Engineer: The target is a DUF952 domain-containing protein from Streptacidiphilus: MLFHLTPLDAWLEHPDRPYTTPSLALEGFIHCSADEDQALEVANARFRAARGPLMVLLVDEGVLDPPVRWEEAKDGGTYPHVYGPVNRAAVVGMLEVRRDAEGRWASLAVWS

The starting binder is a nanobody, numbered sequentially rather than by an antibody scheme: EVQLVESGGGLVQAGGSLRLSCVASGISIENDALAWYRQPPGNERDWVATILLEYAKYADSVKGRFTVSRDNAKNTLYLQMNSLEPEDTATYYCWDSDNKIWGQGTLVTVSS

Here is the predicted structure of the unmutated complex.
Amino acid sequence: MLFHLTPLDAWLEHPDRPYTTPSLALEGFIHCSADEDQALEVANARFRAARGPLMVLLVDEGVLDPPVRWEEAKDGGTYPHVYGPVNRAAVVGMLEVRRDAEGRWASLAVWS
Amino acid sequence: EVQLVESGGGLVQAGGSLRLSCVASGISIENDALAWYRQPPGNERDWVATILLEYAKYADSVKGRFTVSRDNAKNTLYLQMNSLEPEDTATYYCWDSDNKIWGQGTLVTVSS
């Protein structure tokens, strides 16, 4: 199971097309996380000031069309990178990233 | 059988309003990402708006003029179109992203 952070607005655009990110055009891959802890670290590092709902897409690697490469980052962690647009059928769930009282991204909740 | 059926299209003068309906049968749409698209004469199908739960995203060309909504009790998706312009002339389709089902379309013609 791969975890991908996205603003909800980005998920809602052009829902008939595979999901893409700016990083796919600029870097050649979509950034994902291996687990909740990595996802929350990325949320606080890259999405601290985000407005509106911030979501984690749960991506089933077995349904995913593009290849996944596990690559080492400068922090020493290993991160999954998706080398192509995400076919939407591979997204098997969605969690809301929740802030704590101090405004930090602190947990993932079942979105209802 | 799962179906989406649009209605409410017609001829309207520029500056006028129309409300489109999309009735779903054979499925519940309550938790689905639902969208409106339009196909202008001689052009490709363009994304107009998406709704998921209480959240909506609009194409820039229709922001402030169009409102997407739904009535879960009637299993119906709506598009309220205000301040219509001749360039809004198109066949309008509803789309259920979760089930990957198109409606058959309803024609909207906006005269100058």

Where does it sit?

Analyst: On the target's helical residues L8, D9, W11 and L12, the loop from E13 to D16, and nearby P53 and W111. All structures and binding outcomes here are computational estimates, and none has been measured.

Engineer: The starting design is our reference. What about S to L at position 97, in CDR3? The serine hydrogen-bonds to the backbone of target P15.

Analyst: The predicted effect is strongly negative, and no reliable pose emerges. Leucine's side chain cannot make that bond and may be too bulky here.

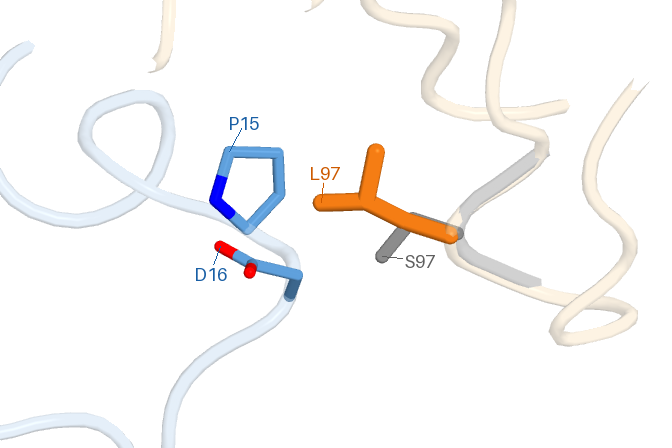
S to L at position 97, overlaid on the reference pose, with the old side chain gray, the new one orange, and target P15 and D16 blue. Throughout, dashed lines are the polar contacts of just the one model drawn; the description keeps to bonds found in a majority of the models.

Engineer: And K to R at position 100, where the CDR3 lysine has no steady contact?

Analyst: This variant is predicted to bind more tightly and becomes the reference. The arginine only grazes target A89, while binder A35 gains contact with target P15. These small changes do not clearly explain the gain.

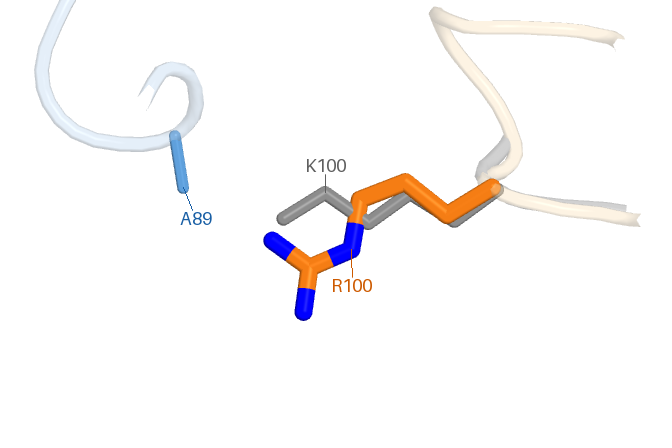
K to R at position 100, with target A89.

Engineer: In CDR2, Y55 rests against target L8, P53 and W111. What does Y to V at position 55 do?

Analyst: The predicted effect is negative. The nanobody adopts a different pose, with no steady contact from the valine, which is probably too short to span that hydrophobic patch.

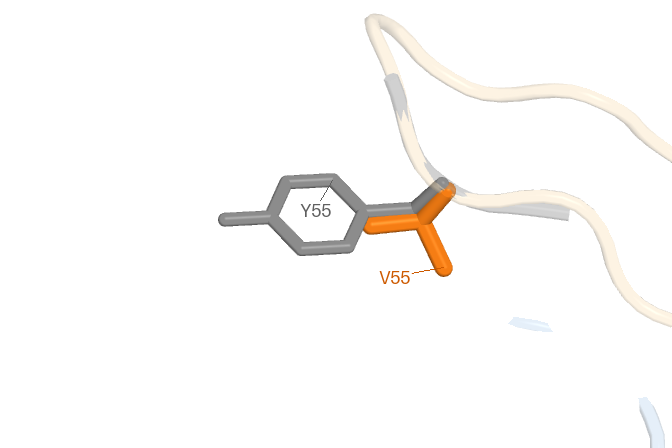
Y to V at position 55, with the reference binder overlaid on the new pose.

Engineer: What about Y to R at position 55, replacing the same ring?

Analyst: That variant is predicted to bind far more weakly and has no dependable pose. Arginine has length, but its charge likely suits the nonpolar patch poorly.

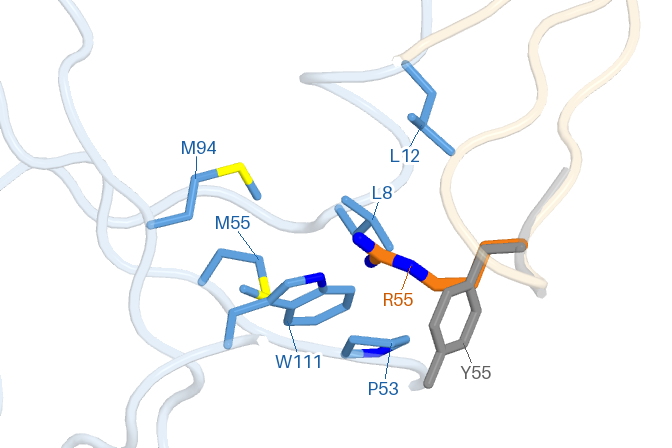
Y to R at position 55, overlaid on the reference pose near target L8, L12, P53 and W111.

Engineer: In CDR3, W95 lies against target P15 and D16. How does W to M at position 95 fare?

Analyst: Predicted binding is about the same, so the reference stays. Methionine keeps both contacts, and target P15 gains binder W47 as a partner while losing binder A35. The tryptophan ring seems dispensable.

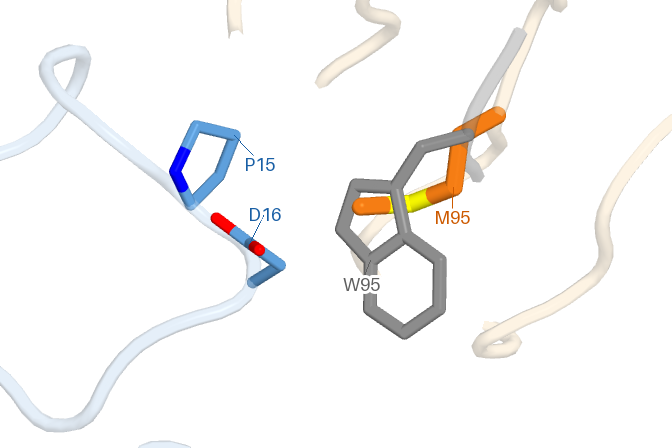
W to M at position 95, with target P15 and D16.

Engineer: Suppose Y to S at position 55 comes with W to A at position 95. The tyrosine covers target L8, P53 and W111, and the tryptophan meets P15 and D16.

Analyst: The predicted effect is strongly negative, with no credible placement of the binder. Both mutations remove much nonpolar surface, a plausible cause, but their shares cannot be separated.

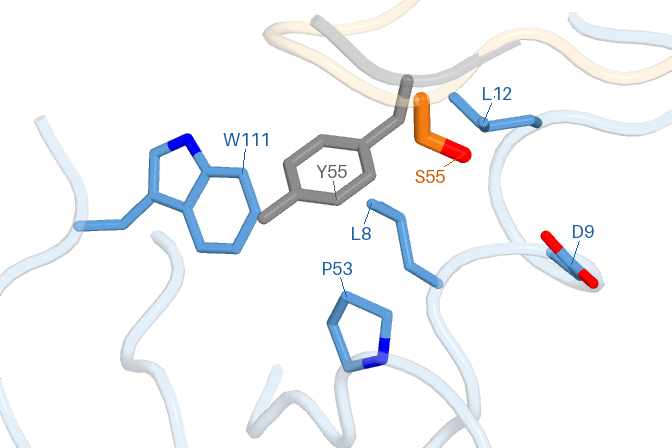
Y to S at position 55, overlaid on the reference pose near target L8, P53 and W111.

Engineer: What about L to I at position 53 with Y to W at position 55? Both old residues touch target W111, and the tyrosine also reaches target L8 and P53.

Analyst: The pair is predicted to bind much more weakly, and its pose is uncertain. Both side chains remain hydrophobic, so shape may be the problem, whether from the larger ring, the shifted branch or both.

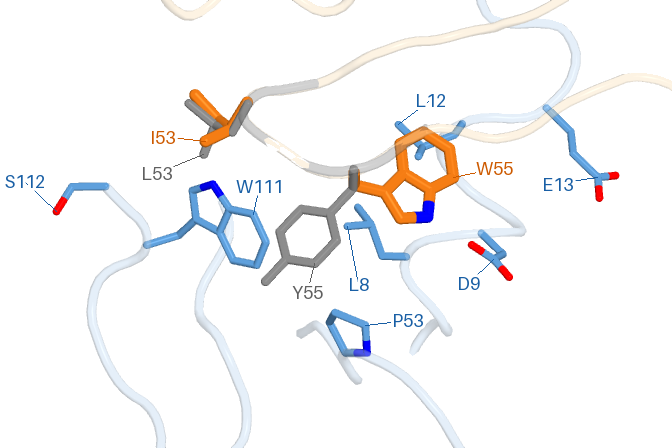
L to I at position 53 and Y to W at position 55, overlaid on the reference pose near target L8, P53 and W111.

Engineer: Binder T50 contacts target L12 and bonds to its backbone, while binder S97 bonds to the backbone of target P15. What of T to P at position 50 with S to A at position 97?

Analyst: The predicted effect is strongly negative, leaving no trustworthy pose. Both hydroxyls disappear, and proline may distort the strand. Either mutation could be responsible.

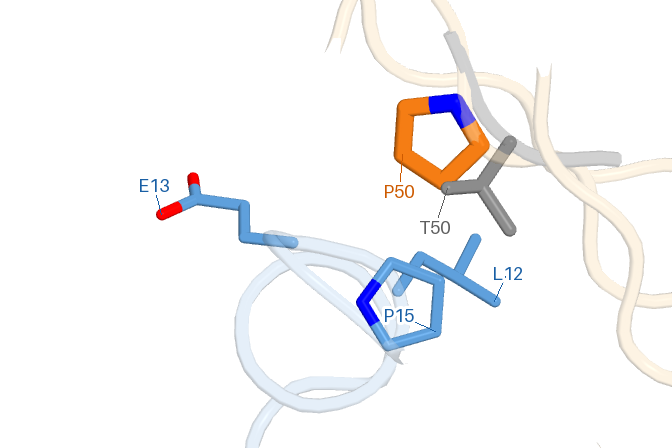
T to P at position 50, overlaid on the reference pose near target L12, E13 and P15.

Engineer: How about Y to M at position 55, exchanging the ring on target L8, P53 and W111 for a flexible chain?

Analyst: It is predicted to bind far more weakly. The pose changes, and methionine meets target P67 instead. Hydrophobicity alone apparently cannot hold the original arrangement.

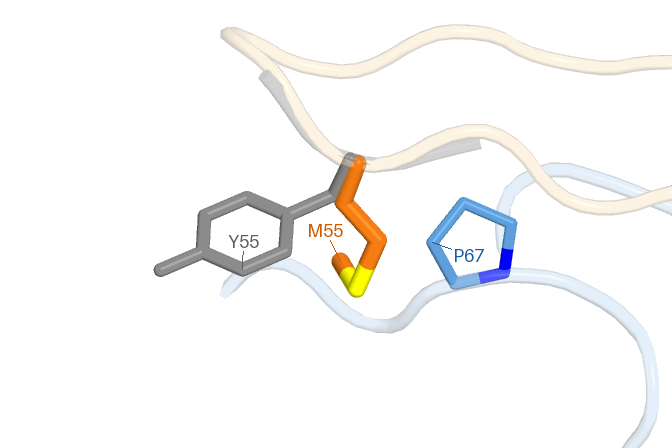
Y to M at position 55, with target P67 and the reference binder overlaid on the new pose.

Engineer: What happens with A to L at position 33 and W to F at position 95? The CDR1 alanine has no steady contact, and the tryptophan touches target P15 and D16.

Analyst: The predicted effect is positive, and both mutations join R100 in the reference. Binder L33 reaches target W11, L12 and P15, while F95 preserves the tryptophan's contacts. Binder R100 now hydrogen-bonds to the backbone of target P15 and D16, and binder A35 loses its contact with P15. Leucine plausibly fills an empty hydrophobic space, though neither mutation can be credited alone.

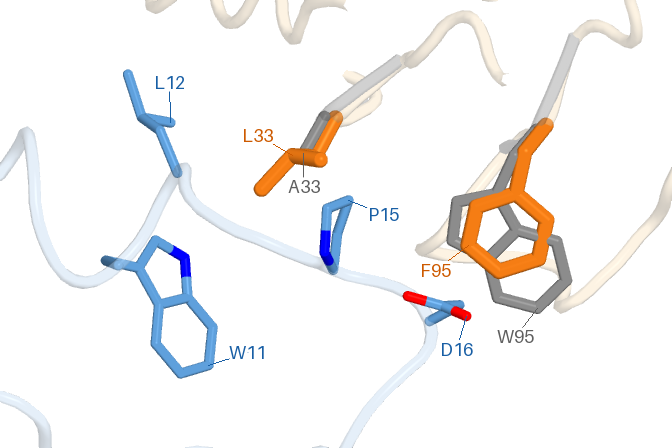
A to L at position 33 and W to F at position 95, with target W11, L12, P15 and D16.

Engineer: In this reference, binder Y55 still sits on target L8, P53 and W111. What does Y to R at position 55 do here?

Analyst: Again the variant is predicted to bind far more weakly, without a reliable pose. The added contacts elsewhere apparently cannot compensate for losing the tyrosine.

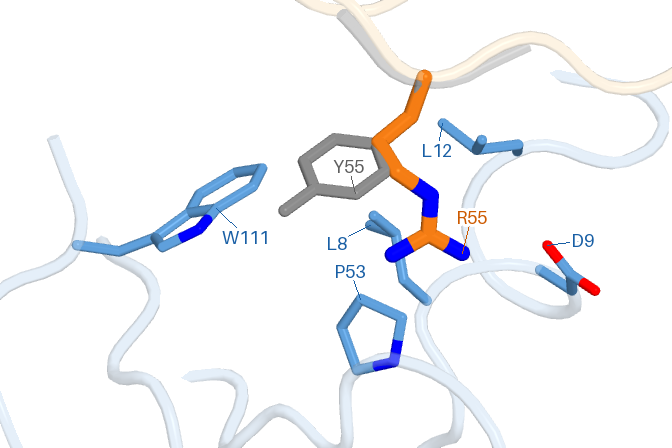
Y to R at position 55, overlaid on the reference pose near target L8, D9, L12, P53 and W111.

Engineer: And L to W at position 53 with F to H at position 95? The leucine touches target W111, and the phenylalanine target P15 and D16.

Analyst: The predicted effect is negative. Binder W53 contacts target W111 and S112, but H95 has no steady partner. Although binder W47 gains target P15, binder L33 loses target L12, K57 loses its salt bridge to target E13, and R100 its bond to P15. The more polar histidine may sit poorly against proline, but the tryptophan could also contribute.

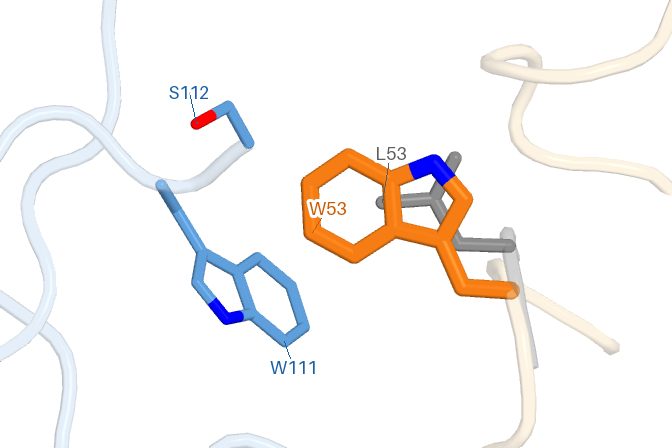
L to W at position 53, with target W111 and S112.

Engineer: Take L to Y at position 53 with N to H at position 99. The leucine leans on target W111, while the asparagine has no steady contact.

Analyst: The predicted effect is roughly neutral, and neither is kept. Tyrosine maintains the W111 contact, and histidine finds no partner. Binder R100 loses its backbone bonds to target P15 and D16, which suggests they are not essential.

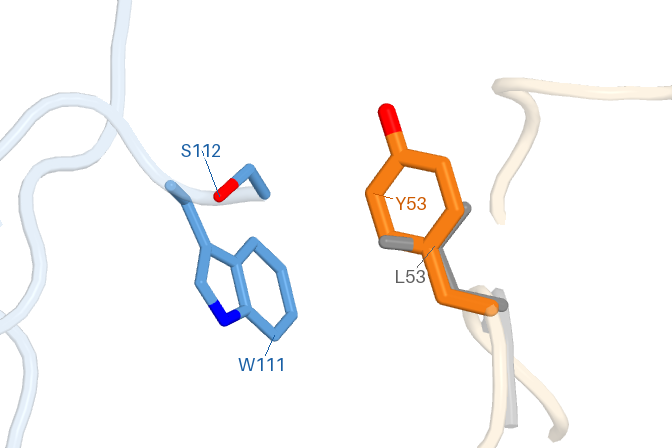
L to Y at position 53, with target W111 and S112.

Engineer: Binder S97 now only brushes target P15 and R88. How does S to L at position 97 fare in this setting?

Analyst: It is predicted to bind more weakly. The new leucine contacts target P15, as do binder W47 and T50, but binder L33 loses target W11, L12 and P15. Bulk at 97 may push L33 off its patch.

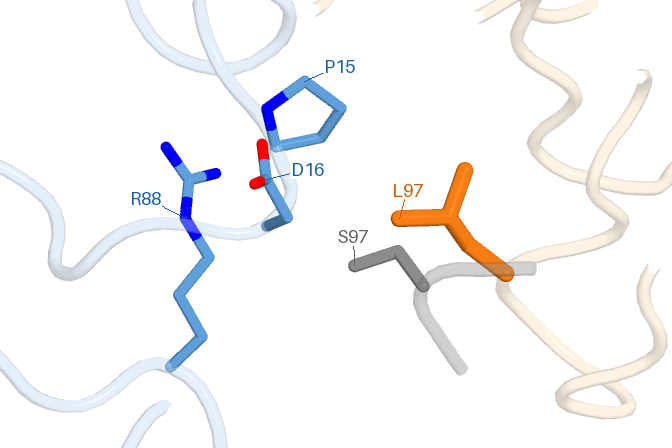
S to L at position 97, with target P15, D16 and R88.

Engineer: What about Y to P at position 55, where the ring meets target L8, P53 and W111?

Analyst: The predicted effect is strongly negative, and the binder cannot be placed with confidence. Proline removes the aromatic surface and may also bend CDR2 out of shape.

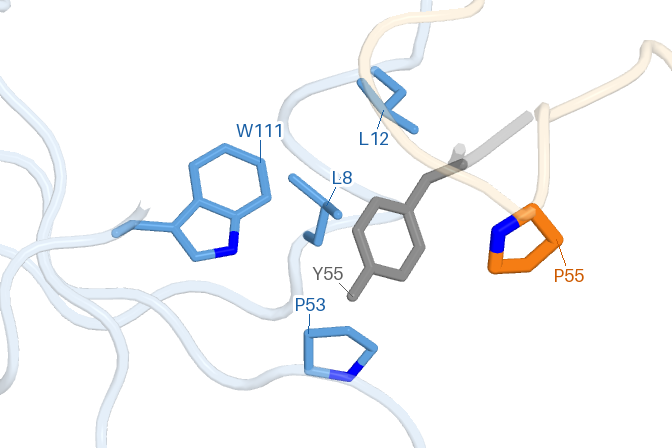
Y to P at position 55, overlaid on the reference pose near target L8, L12, P53 and W111.

Engineer: And L to Y at position 53 by itself, replacing the leucine against target W111?

Analyst: Predicted binding is essentially unchanged, so leucine stays. Tyrosine makes the same contact, suggesting some latitude here. The bonds from binder R100 survive, so their earlier loss may reflect H99 or the combination.

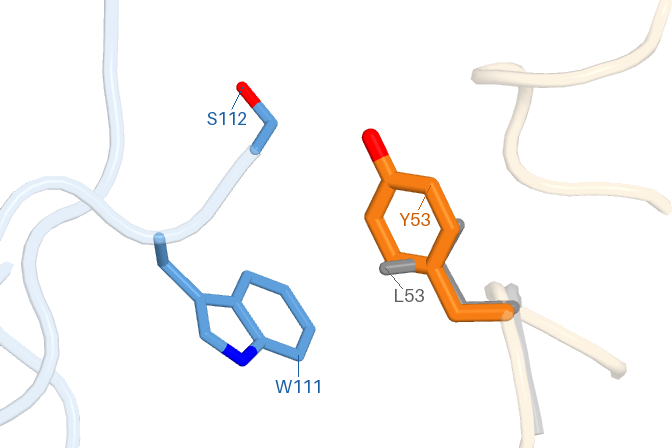
L to Y at position 53, beside target W111 and S112.

Engineer: What does E to Q at position 54 do? That CDR2 glutamate has no steady partner on the target.

Analyst: The predicted effect is about neutral, and the reference stands. Glutamine makes no steady contact either, so the charge probably matters little.

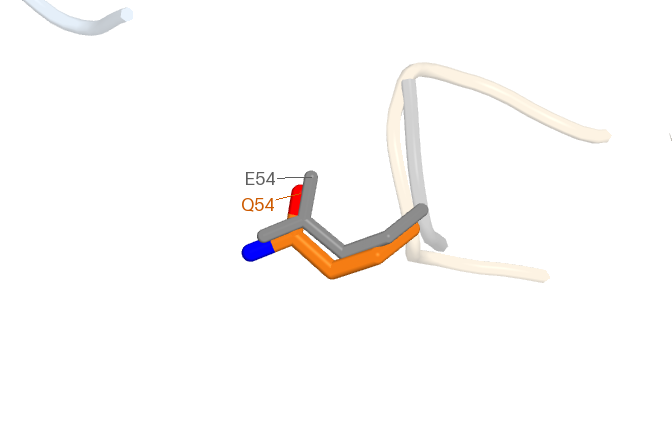
E to Q at position 54 of the binder.

Engineer: How about L to I at position 52, where leucine lies against target L12 and W111?

Analyst: The variant is predicted to bind about as tightly and is not carried forward. Isoleucine retains both contacts, so this spot seems to accept either branching pattern.

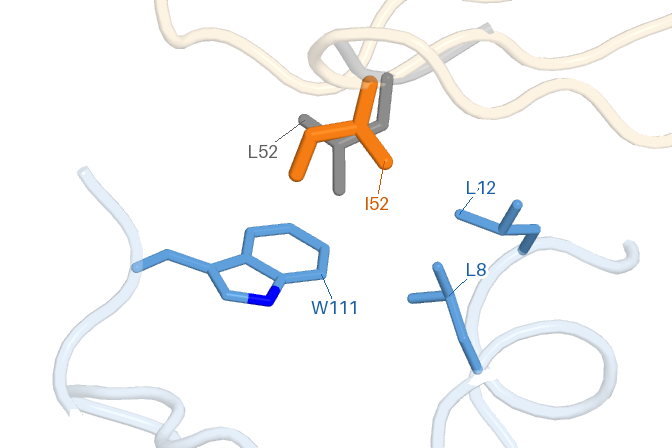
L to I at position 52, with target L8, L12 and W111.

Engineer: Which design comes out best overall?

Analyst: The one carrying L33, F95 and R100: EVQLVESGGGLVQAGGSLRLSCVASGISIENDLLAWYRQPPGNERDWVATILLEYAKYADSVKGRFTVSRDNAKNTLYLQMNSLEPEDTATYYCFDSDNRIWGQGTLVTVSS

It is predicted to bind far more tightly than the start, with moderate confidence in the modelled interface.

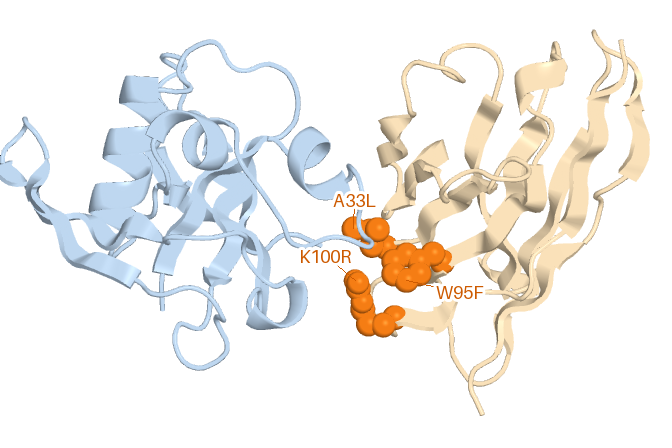
The whole final complex, with the target pale blue, the binder pale orange and the side chains that differ from the start as orange spheres.

Engineer: So what does this target want from a binder?

Analyst: The predictions favor well-fitted hydrophobic contacts bordered by polar ones. The clearest preference is tyrosine at binder position 55, against target L8, P53 and W111, since every variant replacing it fares worse. They also favor leucine at 33, over target W11, L12 and P15, together with phenylalanine at 95, over P15 and D16, and arginine over lysine at 100. Position 52 accepts leucine or isoleucine, and 53 leucine or tyrosine, both positions facing target W111.

Around these, binder Y37 hydrogen-bonds to target D16, T50 bonds to the backbone of target L12, and K57 forms salt bridges with target D9 and E13. Binder W47 covers target E13 and H14, and W102 meets target D16. None of these binder residues is mutated alone, so their importance is inferred from the modelled structure.

The predictions argue for keeping a small serine at 97 and avoiding leucine there. They also disfavor W53 paired with H95, and P50 paired with A97.